Mutations in a nanobody designed against a peanut cystatin

The target was a cystatin domain-containing protein from peanut (Arachis hypogaea), and the sequence used may represent one domain of it. The site was a largely hydrophobic face formed by several strands and the loop residues beside them. The binder was a nanobody (VHH). All structures and all changes in binding described here came from computation, and none was measured.

Target sequence: MATPSTEIIGGWNVIKDLSSPTVTEVAIFAIEKGSTDLKLERVLHGQSQVVSGFQYLLVLSATTGNESNKYLAIVLQPANKESELIFFAPYLI

Starting nanobody: QVQLVESGGGLVQAGGSLRLSCAASGRLPSLFFMGWFRQAPGKEREFVAVVLVGAGFTDYAHSVKGRFTISRDNAKNTVYLQMNSLKPEDTAVYYCAVFELVGGEIKVKYWGQGTQVTVSS

The two are predicted to dock like this:
């Protein structure tokens, strides 16, 4: 029986331990690469996806001065290369 | 070119429910936000709910959290907004939107035509 097409749907896994060293390191990387003046406050949500390595999607809170705002970050962590910031922006929804 | 087609609006009494649908057609990236905004007469368009297609992350405006649920049907590129416990304050034109993640910004790229939701007391 032949399937006319095969669709690979990205499987994201919700991260249960948002305070783990691994998640914290990825969040700090995203903040430092994506901004000049933000300080990480908390990881509010995270998901990971196994690719050739890992890809992370994080919702972060971060501060500049007295103001705390939310940010979306996507970080690619290749198995044998340095991490790359794929996307970083204020969560201005 | 992407087109968004909303349906499911109407008139409902306070405390009632409605289910909105938004079907997207055209070429979309593998990762994008799709969601809902609303605009009441005399007010600015405001965020209601969003899902990150491809990853399953969802978020809601505070005013609708616990009452509204966004979901999707990946096979059809369709997003649903289940609206429960509706209040007169929810009366608005509801717009489907697709956001793209481009150049370090989350911006709405496509809007639907809008569907009217009217909640009578």
């Amino acid at each position: 029986m032949a399937t006319p097409s095969t669709e690979i749907i990205g499987g994201w896994n919700v991260i249960k331990d948002l305070s783990s060293p691994t998640v914290t390191e990825v969040a700090i990387f995203a903040i430092e690469k994506g901004s000049t003046d933000l300080k990480l406050e908390r990881v509010l949500h995270g998901q990971s996806q196994v690719v050739s390595g890992f890809q992370y999607l994080l919702v972060l809170s971060a501060t500049t001065g007295n103001e705390s705002n939310k940010y979306l970050a996507i970080v690619l962590q290749p198995a044998n290369k340095e991490s790359e910031l794929i996307f970083f922006a204020p969560y201005l929804i | 070119q992407v087109q968004l087609v909303e349906s499911g609006g109407g008139l409902v009494q306070a405390g009632g429910s409605l289910r909105l649908s938004c079907a997207a057609s055209g070429r979309l990236p593998s990762l994008f936000f799709m969601g809902w905004f609303r605009q009441a007469p005399g007010k600015e368009r405001e965020f209601v709910a969003v899902v990150l297609v491809g990853a399953g992350f969802t978020d809601y405006a505070h005013s609708v959290k616990g009452r509204f649920t966004i979901s999707r049907d990946n096979a059809k590129n369709t997003v649903y907004l289940q609206m429960n416990s509706l209040k007169p304050e929810d009366t608005a034109v509801y717009y489907c939107a697709v956001f793209e993640l481009v150049g370090g910004e989350i911006k709405v790229k496509y809007w639907g035509q809008g569907t009217q939701v009217t909640v009578s007391s």

Residues are numbered sequentially along each chain, without an antibody numbering scheme. In the starting model, CDR1 residues L31 and F33 rested on target I74 and L72, respectively. In CDR2, G54 formed a backbone hydrogen bond to target W12, A55 lay against that same tryptophan, F57 covered target V59 and Y91, and D59 hydrogen-bonded to target Y91. Framework F47 and CDR3 F99 both met target I93. Each mutant was compared with the parent sequence, meaning the best design up to that point.

The V50T/G104S mutant was predicted to bind worse than the starting sequence and was discarded. In the parent, V50 in CDR2 had grazed target Y91, and G104 in CDR3 had grazed target P90. The mutant could not be placed reliably on the target. Both mutations added a hydroxyl group, which can be costly to bury without a partner, but such light contacts did not reveal which was responsible.

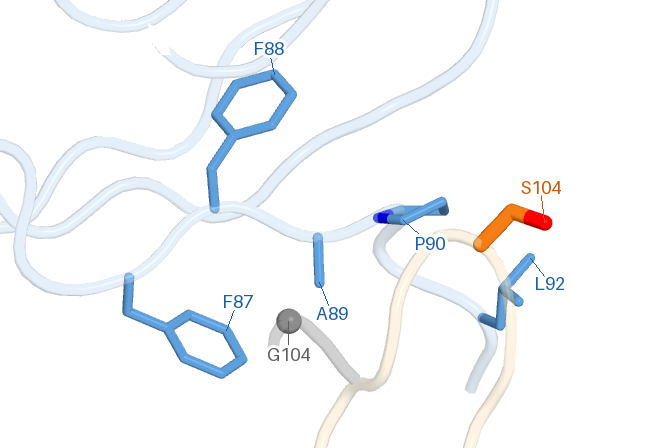
G104S, overlaid on the parent's pose near target F87, F88, A89, P90 and L92, with the old side chain in gray, the new one in orange and target residues in blue. In every panel, a dashed line is a polar contact in that particular model; the text goes by what most predictions agree on, which may be fewer bonds.

G104N alone was computed to be favorable and entered the parent sequence. Where glycine had reached only target P90, asparagine brushed target F88, A89 and P90. The added side chain may have fitted a little more closely along this strand, although the contacts remained light and no hydrogen bond appeared to account for the gain.

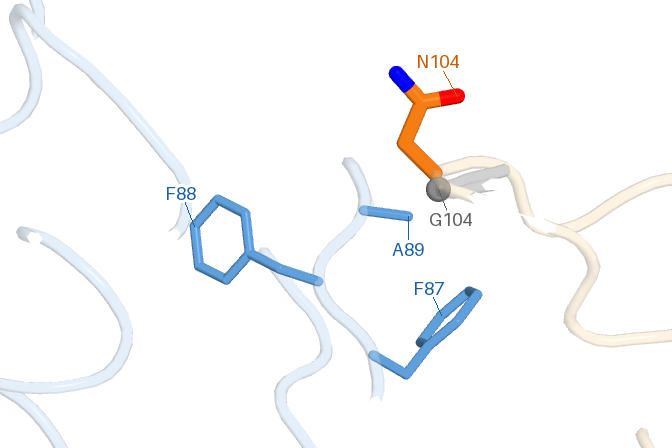
G104N beside target F87, F88 and A89.

I106Y scored far below the parent sequence and was rejected. This CDR3 isoleucine had been seated among target L72, F87 and Y91, and with tyrosine no dependable binding arrangement emerged. The hydrophobic patch probably suited a compact, branched side chain and could not accommodate a long, rigid ring with a polar tip.

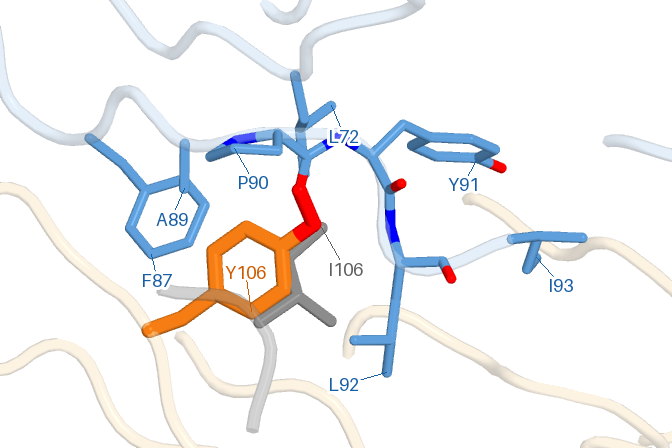
I106Y among target L72, F87, Y91, I93 and neighboring residues.

E105F left predicted binding essentially unchanged, so the glutamate was retained. Either residue at this CDR3 position made only glancing contact with target F87 and A89. A hydrophobic ring apparently offered little when it did not settle against the target.

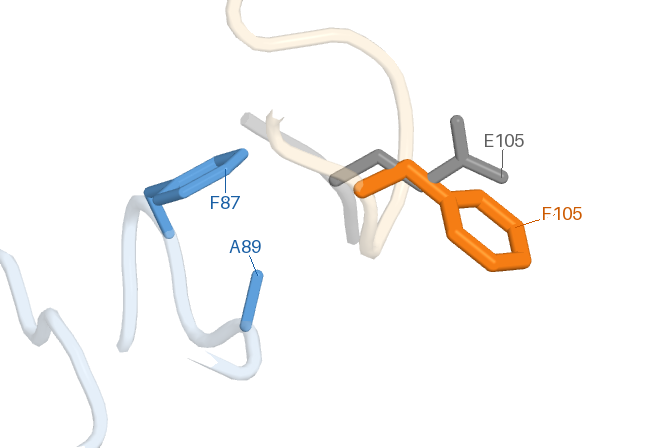
E105F near target F87 and A89.

The A55F/F57S/N104S mutant was strongly disfavored by the calculation and was dropped. In the parent, binder F57 had lain across target H45, V59 and Y91, while A55 lightly touched target W12 and L57, and N104 skimmed target F88 to P90. The mutant gave no trustworthy model of the complex. Loss of the aromatic surface at binder position 57 was a plausible cause, but its effect could not be separated from those of the other mutations.

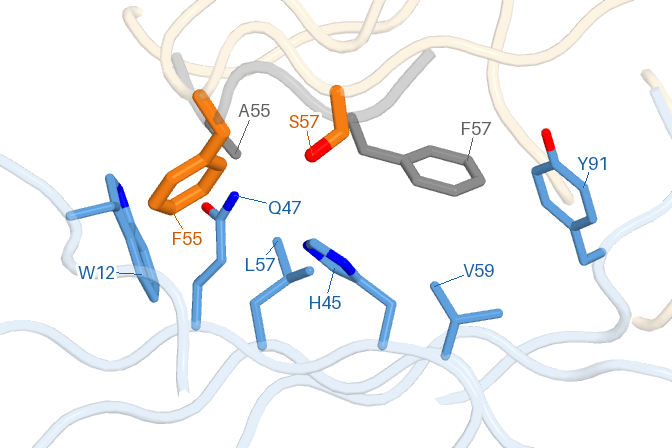
F57S and A55F, overlaid on the parent's pose, with target W12, H45, Q47, L57, V59 and Y91.

A55P/G103P was predicted to bind better, and both prolines were carried forward. Alanine at binder position 55 had only just reached target W12 and L57, whereas proline packed against both, and its backbone formed a hydrogen bond to target Q47. In CDR3, G103 had grazed target F87 and F88, but P103 kept no persistent contact. The new interactions pointed to P55, whose nonpolar ring is well suited to lie against tryptophan. Proline also restricts the backbone, however, so P103 may have contributed by stiffening its loop.

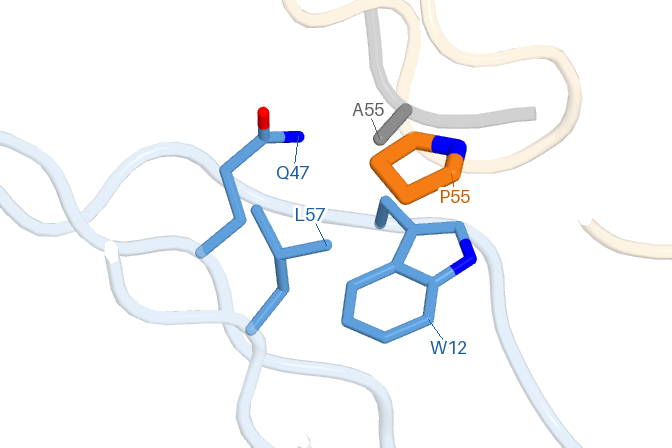
A55P with target W12, Q47 and L57.

The calculation disfavored F57L/D59E, and the parent sequence stood. Leucine at binder position 57 kept the contacts with target H45 and Y91 but lost that with target V59. Binder E59, like the aspartate, lay against target Y91 and hydrogen-bonded to it. Elsewhere, binder F99 no longer packed against target I93. Reduced hydrophobic coverage was a likely explanation, although the longer acidic side chain may also have played a part.

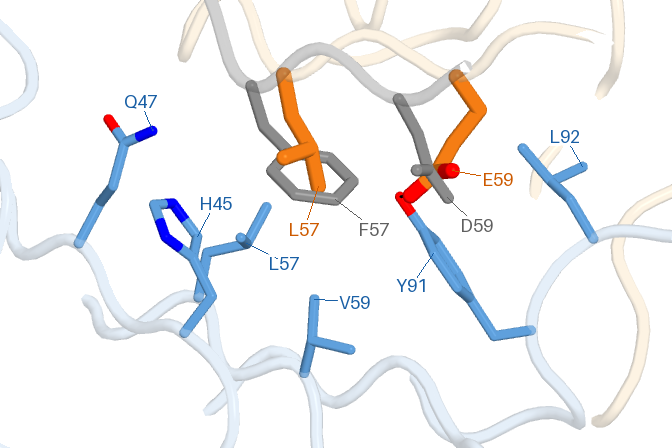
F57L and D59E with target H45, V59, Y91 and nearby residues.

The F57Y/F99I/V102I mutant scored above the parent sequence and replaced it. Binder Y57 spanned target H45, V59 and Y91 just as phenylalanine had. In CDR3, I99 touched target I93 more lightly than F99 had, and position 102 remained in marginal contact with target F87. These contacts did not explain the gain, and no single mutation could be credited, but tyrosine was evidently compatible with the surface that phenylalanine had occupied.

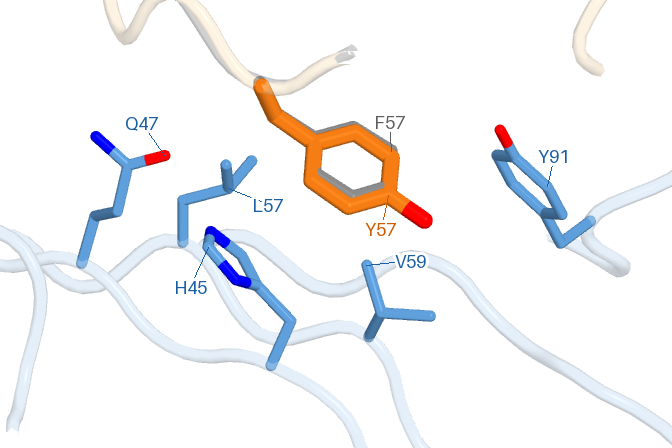
F57Y with target H45, Q47, L57, V59 and Y91.

P55G/Y57L/I102K was computed to be highly unfavorable and was not kept. Glycine gave up the proline's packing against target W12 and L57, and the hydrogen bond to target Q47 dwindled to a light touch. Leucine at binder position 57 retained target H45 and Y91 but again missed V59, while K102 grazed target F87 much as isoleucine had. Binder L31 gained contact with target W12, and binder I106 lost its hold on target L72. The results suggested that a looser fit of CDR2 outweighed the new CDR1 contact.

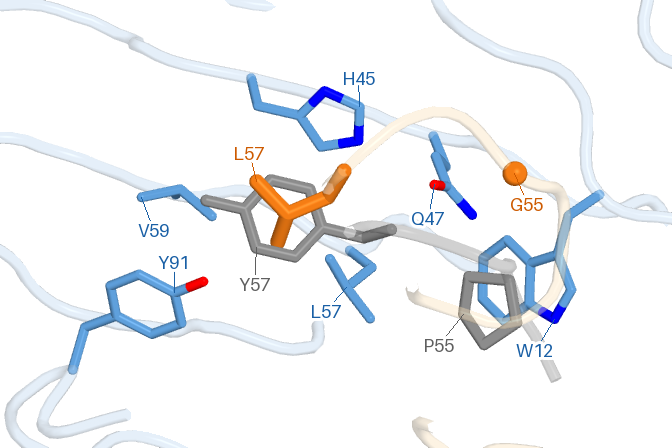
Y57L and P55G with target W12, H45, Q47, L57, V59 and Y91.

S30I/Y57M/I99V was predicted to bind far worse and was set aside. Binder S30 had made no lasting contact and I99 had only brushed target I93, so Y57, lying on target H45, V59 and Y91, was the most engaged of the replaced residues. The mutant's position on the target was too uncertain to interpret. A flexible methionine may have been a poor substitute for the flat ring, although this mutation was not tested alone.

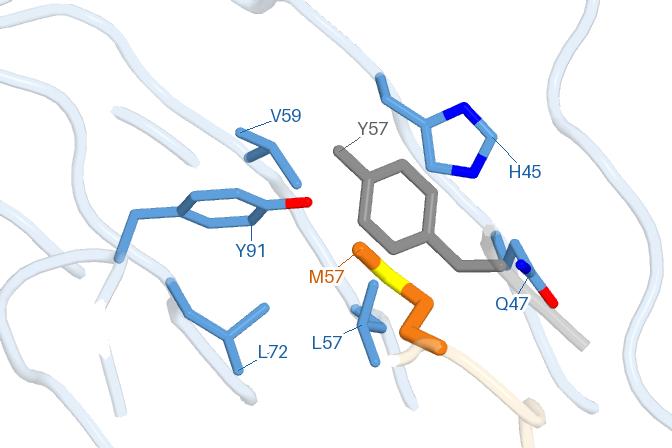
Y57M with target H45, V59, L72, Y91 and nearby residues.

With L31V/D59E, the design scored far below the parent sequence, which was retained. Binder position 31 exchanged a faint contact with target I74 for an equally faint one with target W12. Binder E59 stayed against target Y91 but formed a salt bridge to target K70 in place of the hydrogen bond to the tyrosine. Meanwhile, binder I106 gained target A89 but lost L72 and Y91, and binder F33 lost target I93. The new charge pair apparently could not compensate for the disturbed hydrophobic packing.

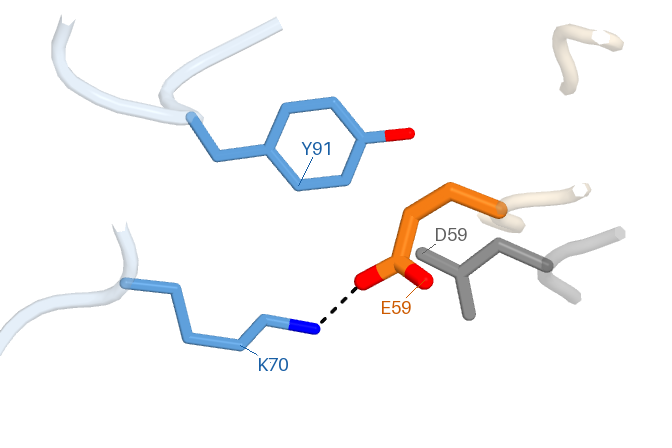
D59E with target K70 and Y91.

The calculation strongly disfavored F33Y/L101Y/N104W, and none of these mutations was adopted. In the parent, binder F33 had nestled against target L72, Y91 and I93, and binder L101 against target L72 and F87, while N104 ran lightly along target F87 to P90. No reliable complex was obtained for the mutant. Every replacement was larger, and the tyrosines brought hydroxyl groups to nonpolar contacts, so crowding or buried polarity may have been responsible.

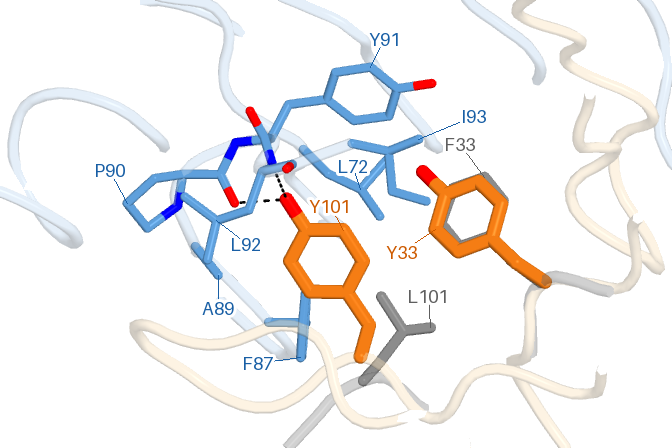
L101Y and F33Y with target L72, F87, Y91, I93 and neighboring residues.

S30W/G54F was predicted to bind much worse and was rejected. Binder W30 reached just far enough to touch target Q55, where serine had made no stable contact, and F54 pressed against target W12, which glycine had only grazed. The nanobody shifted on the target, however. Binder L31 gained contact with target L57 while P55 lost it, D59 lost its hydrogen bond to target Y91, and I106 came away from target I93. The bulky rings seemed to gain local contact at the expense of the overall fit.

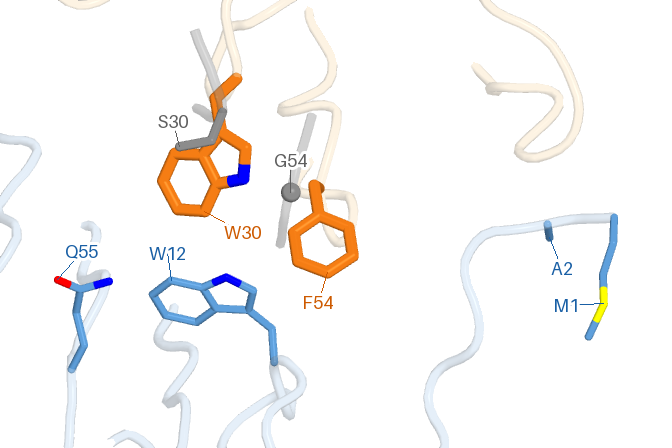
S30W and G54F with target M1, A2, W12 and Q55.

Y57L on its own was computed to be strongly unfavorable, and the tyrosine stayed. Here the leucine contacted target V59, L72 and Y91 but not H45. Binder D59 picked up contact with target L92 and lost its hydrogen bond to target Y91, and binder F33 and V50 both lost their packing against target I93. This mutant isolated the contribution of binder position 57. In no mutant had leucine there spanned target H45 and V59 together, which suggested that an aromatic ring was needed to bridge them and keep neighboring contacts aligned.

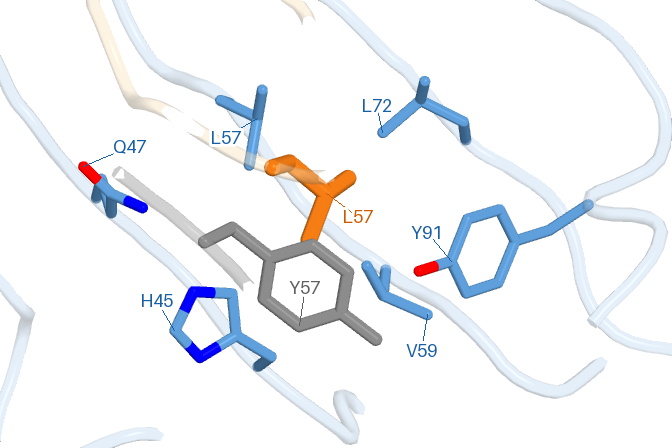
Y57L with target H45, Q47, L57, V59, L72 and Y91.

The CDR1 mutant S30F/L31S scored far below the parent sequence and was discarded. Binder S30 had stayed largely clear of the target, and L31 had made only slight contact with target I74. The mutant could not be positioned with confidence, and these sparse contacts did not explain so large a loss. A change in the shape of the loop leading to binder F33 was one possibility.

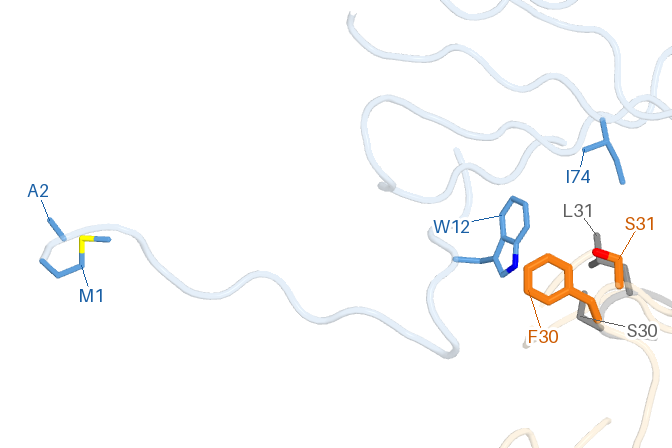
L31S and S30F with target M1, A2, W12 and I74.

F33S/D59I/I106L was heavily disfavored by the calculation and was not carried forward. All three binder residues had contacted target Y91, with D59 supplying a hydrogen bond. F33 and I106 had also shared target L72 and I93, and I106 had reached target F87. The mutant yielded no credible binding geometry. Serine removed a ring, isoleucine removed a hydrogen-bonding group and leucine moved a branch point, and any of these could have undermined the interface.

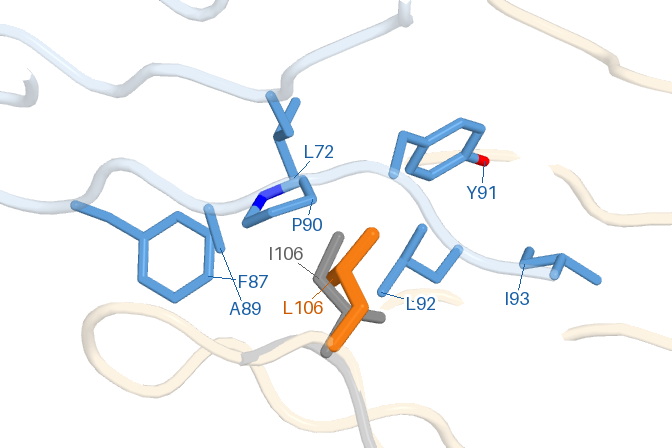
I106L among target L72, F87, Y91, I93 and neighboring residues.

The best design overall carried A55P/F57Y/F99I/V102I/G103P/G104N. It was predicted to bind far better than the starting nanobody, and its interface was modelled with confidence.

Final sequence: QVQLVESGGGLVQAGGSLRLSCAASGRLPSLFFMGWFRQAPGKEREFVAVVLVGPGYTDYAHSVKGRFTISRDNAKNTVYLQMNSLKPEDTAVYYCAVIELIPNEIKVKYWGQGTQVTVSS

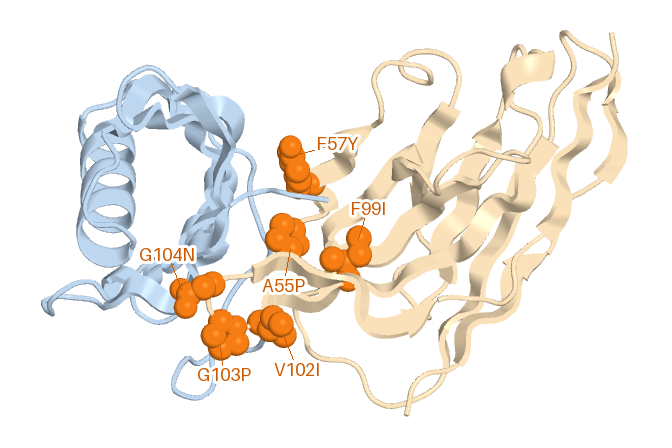
The whole final complex, with the target in pale blue, the binder in pale orange and the side chains that differ from the start as orange spheres.

Taken together, the predictions favored close hydrophobic packing over target L72, F87, Y91 and I93. The binder supplied this with an aromatic F33 and aliphatic L101 and I106, supported by F47 and V50 against target I93. In CDR2, the favored designs had an aromatic ring at position 57 across target H45, V59 and Y91, and an aspartate at position 59 hydrogen-bonded to target Y91. A compact proline at binder position 55 met target W12, Q47 and L57, with binder L52 also resting on that leucine. At the edge of the interface, asparagine was preferred to glycine at binder position 104. The evidence was most direct for binder positions 57, 104 and 106, where single mutations changed the outcome.

The predictions argued against leucine at binder position 57 and tyrosine at 106. Less directly, because these changes came in combinations, they also disfavored other nonaromatic residues at 57, replacement of binder L31, F33 or D59, and added bulk at binder positions 30, 54 and 101. A new salt bridge or aromatic contact brought no predicted benefit when the packing around target L72, Y91 and I93 was disturbed along with it.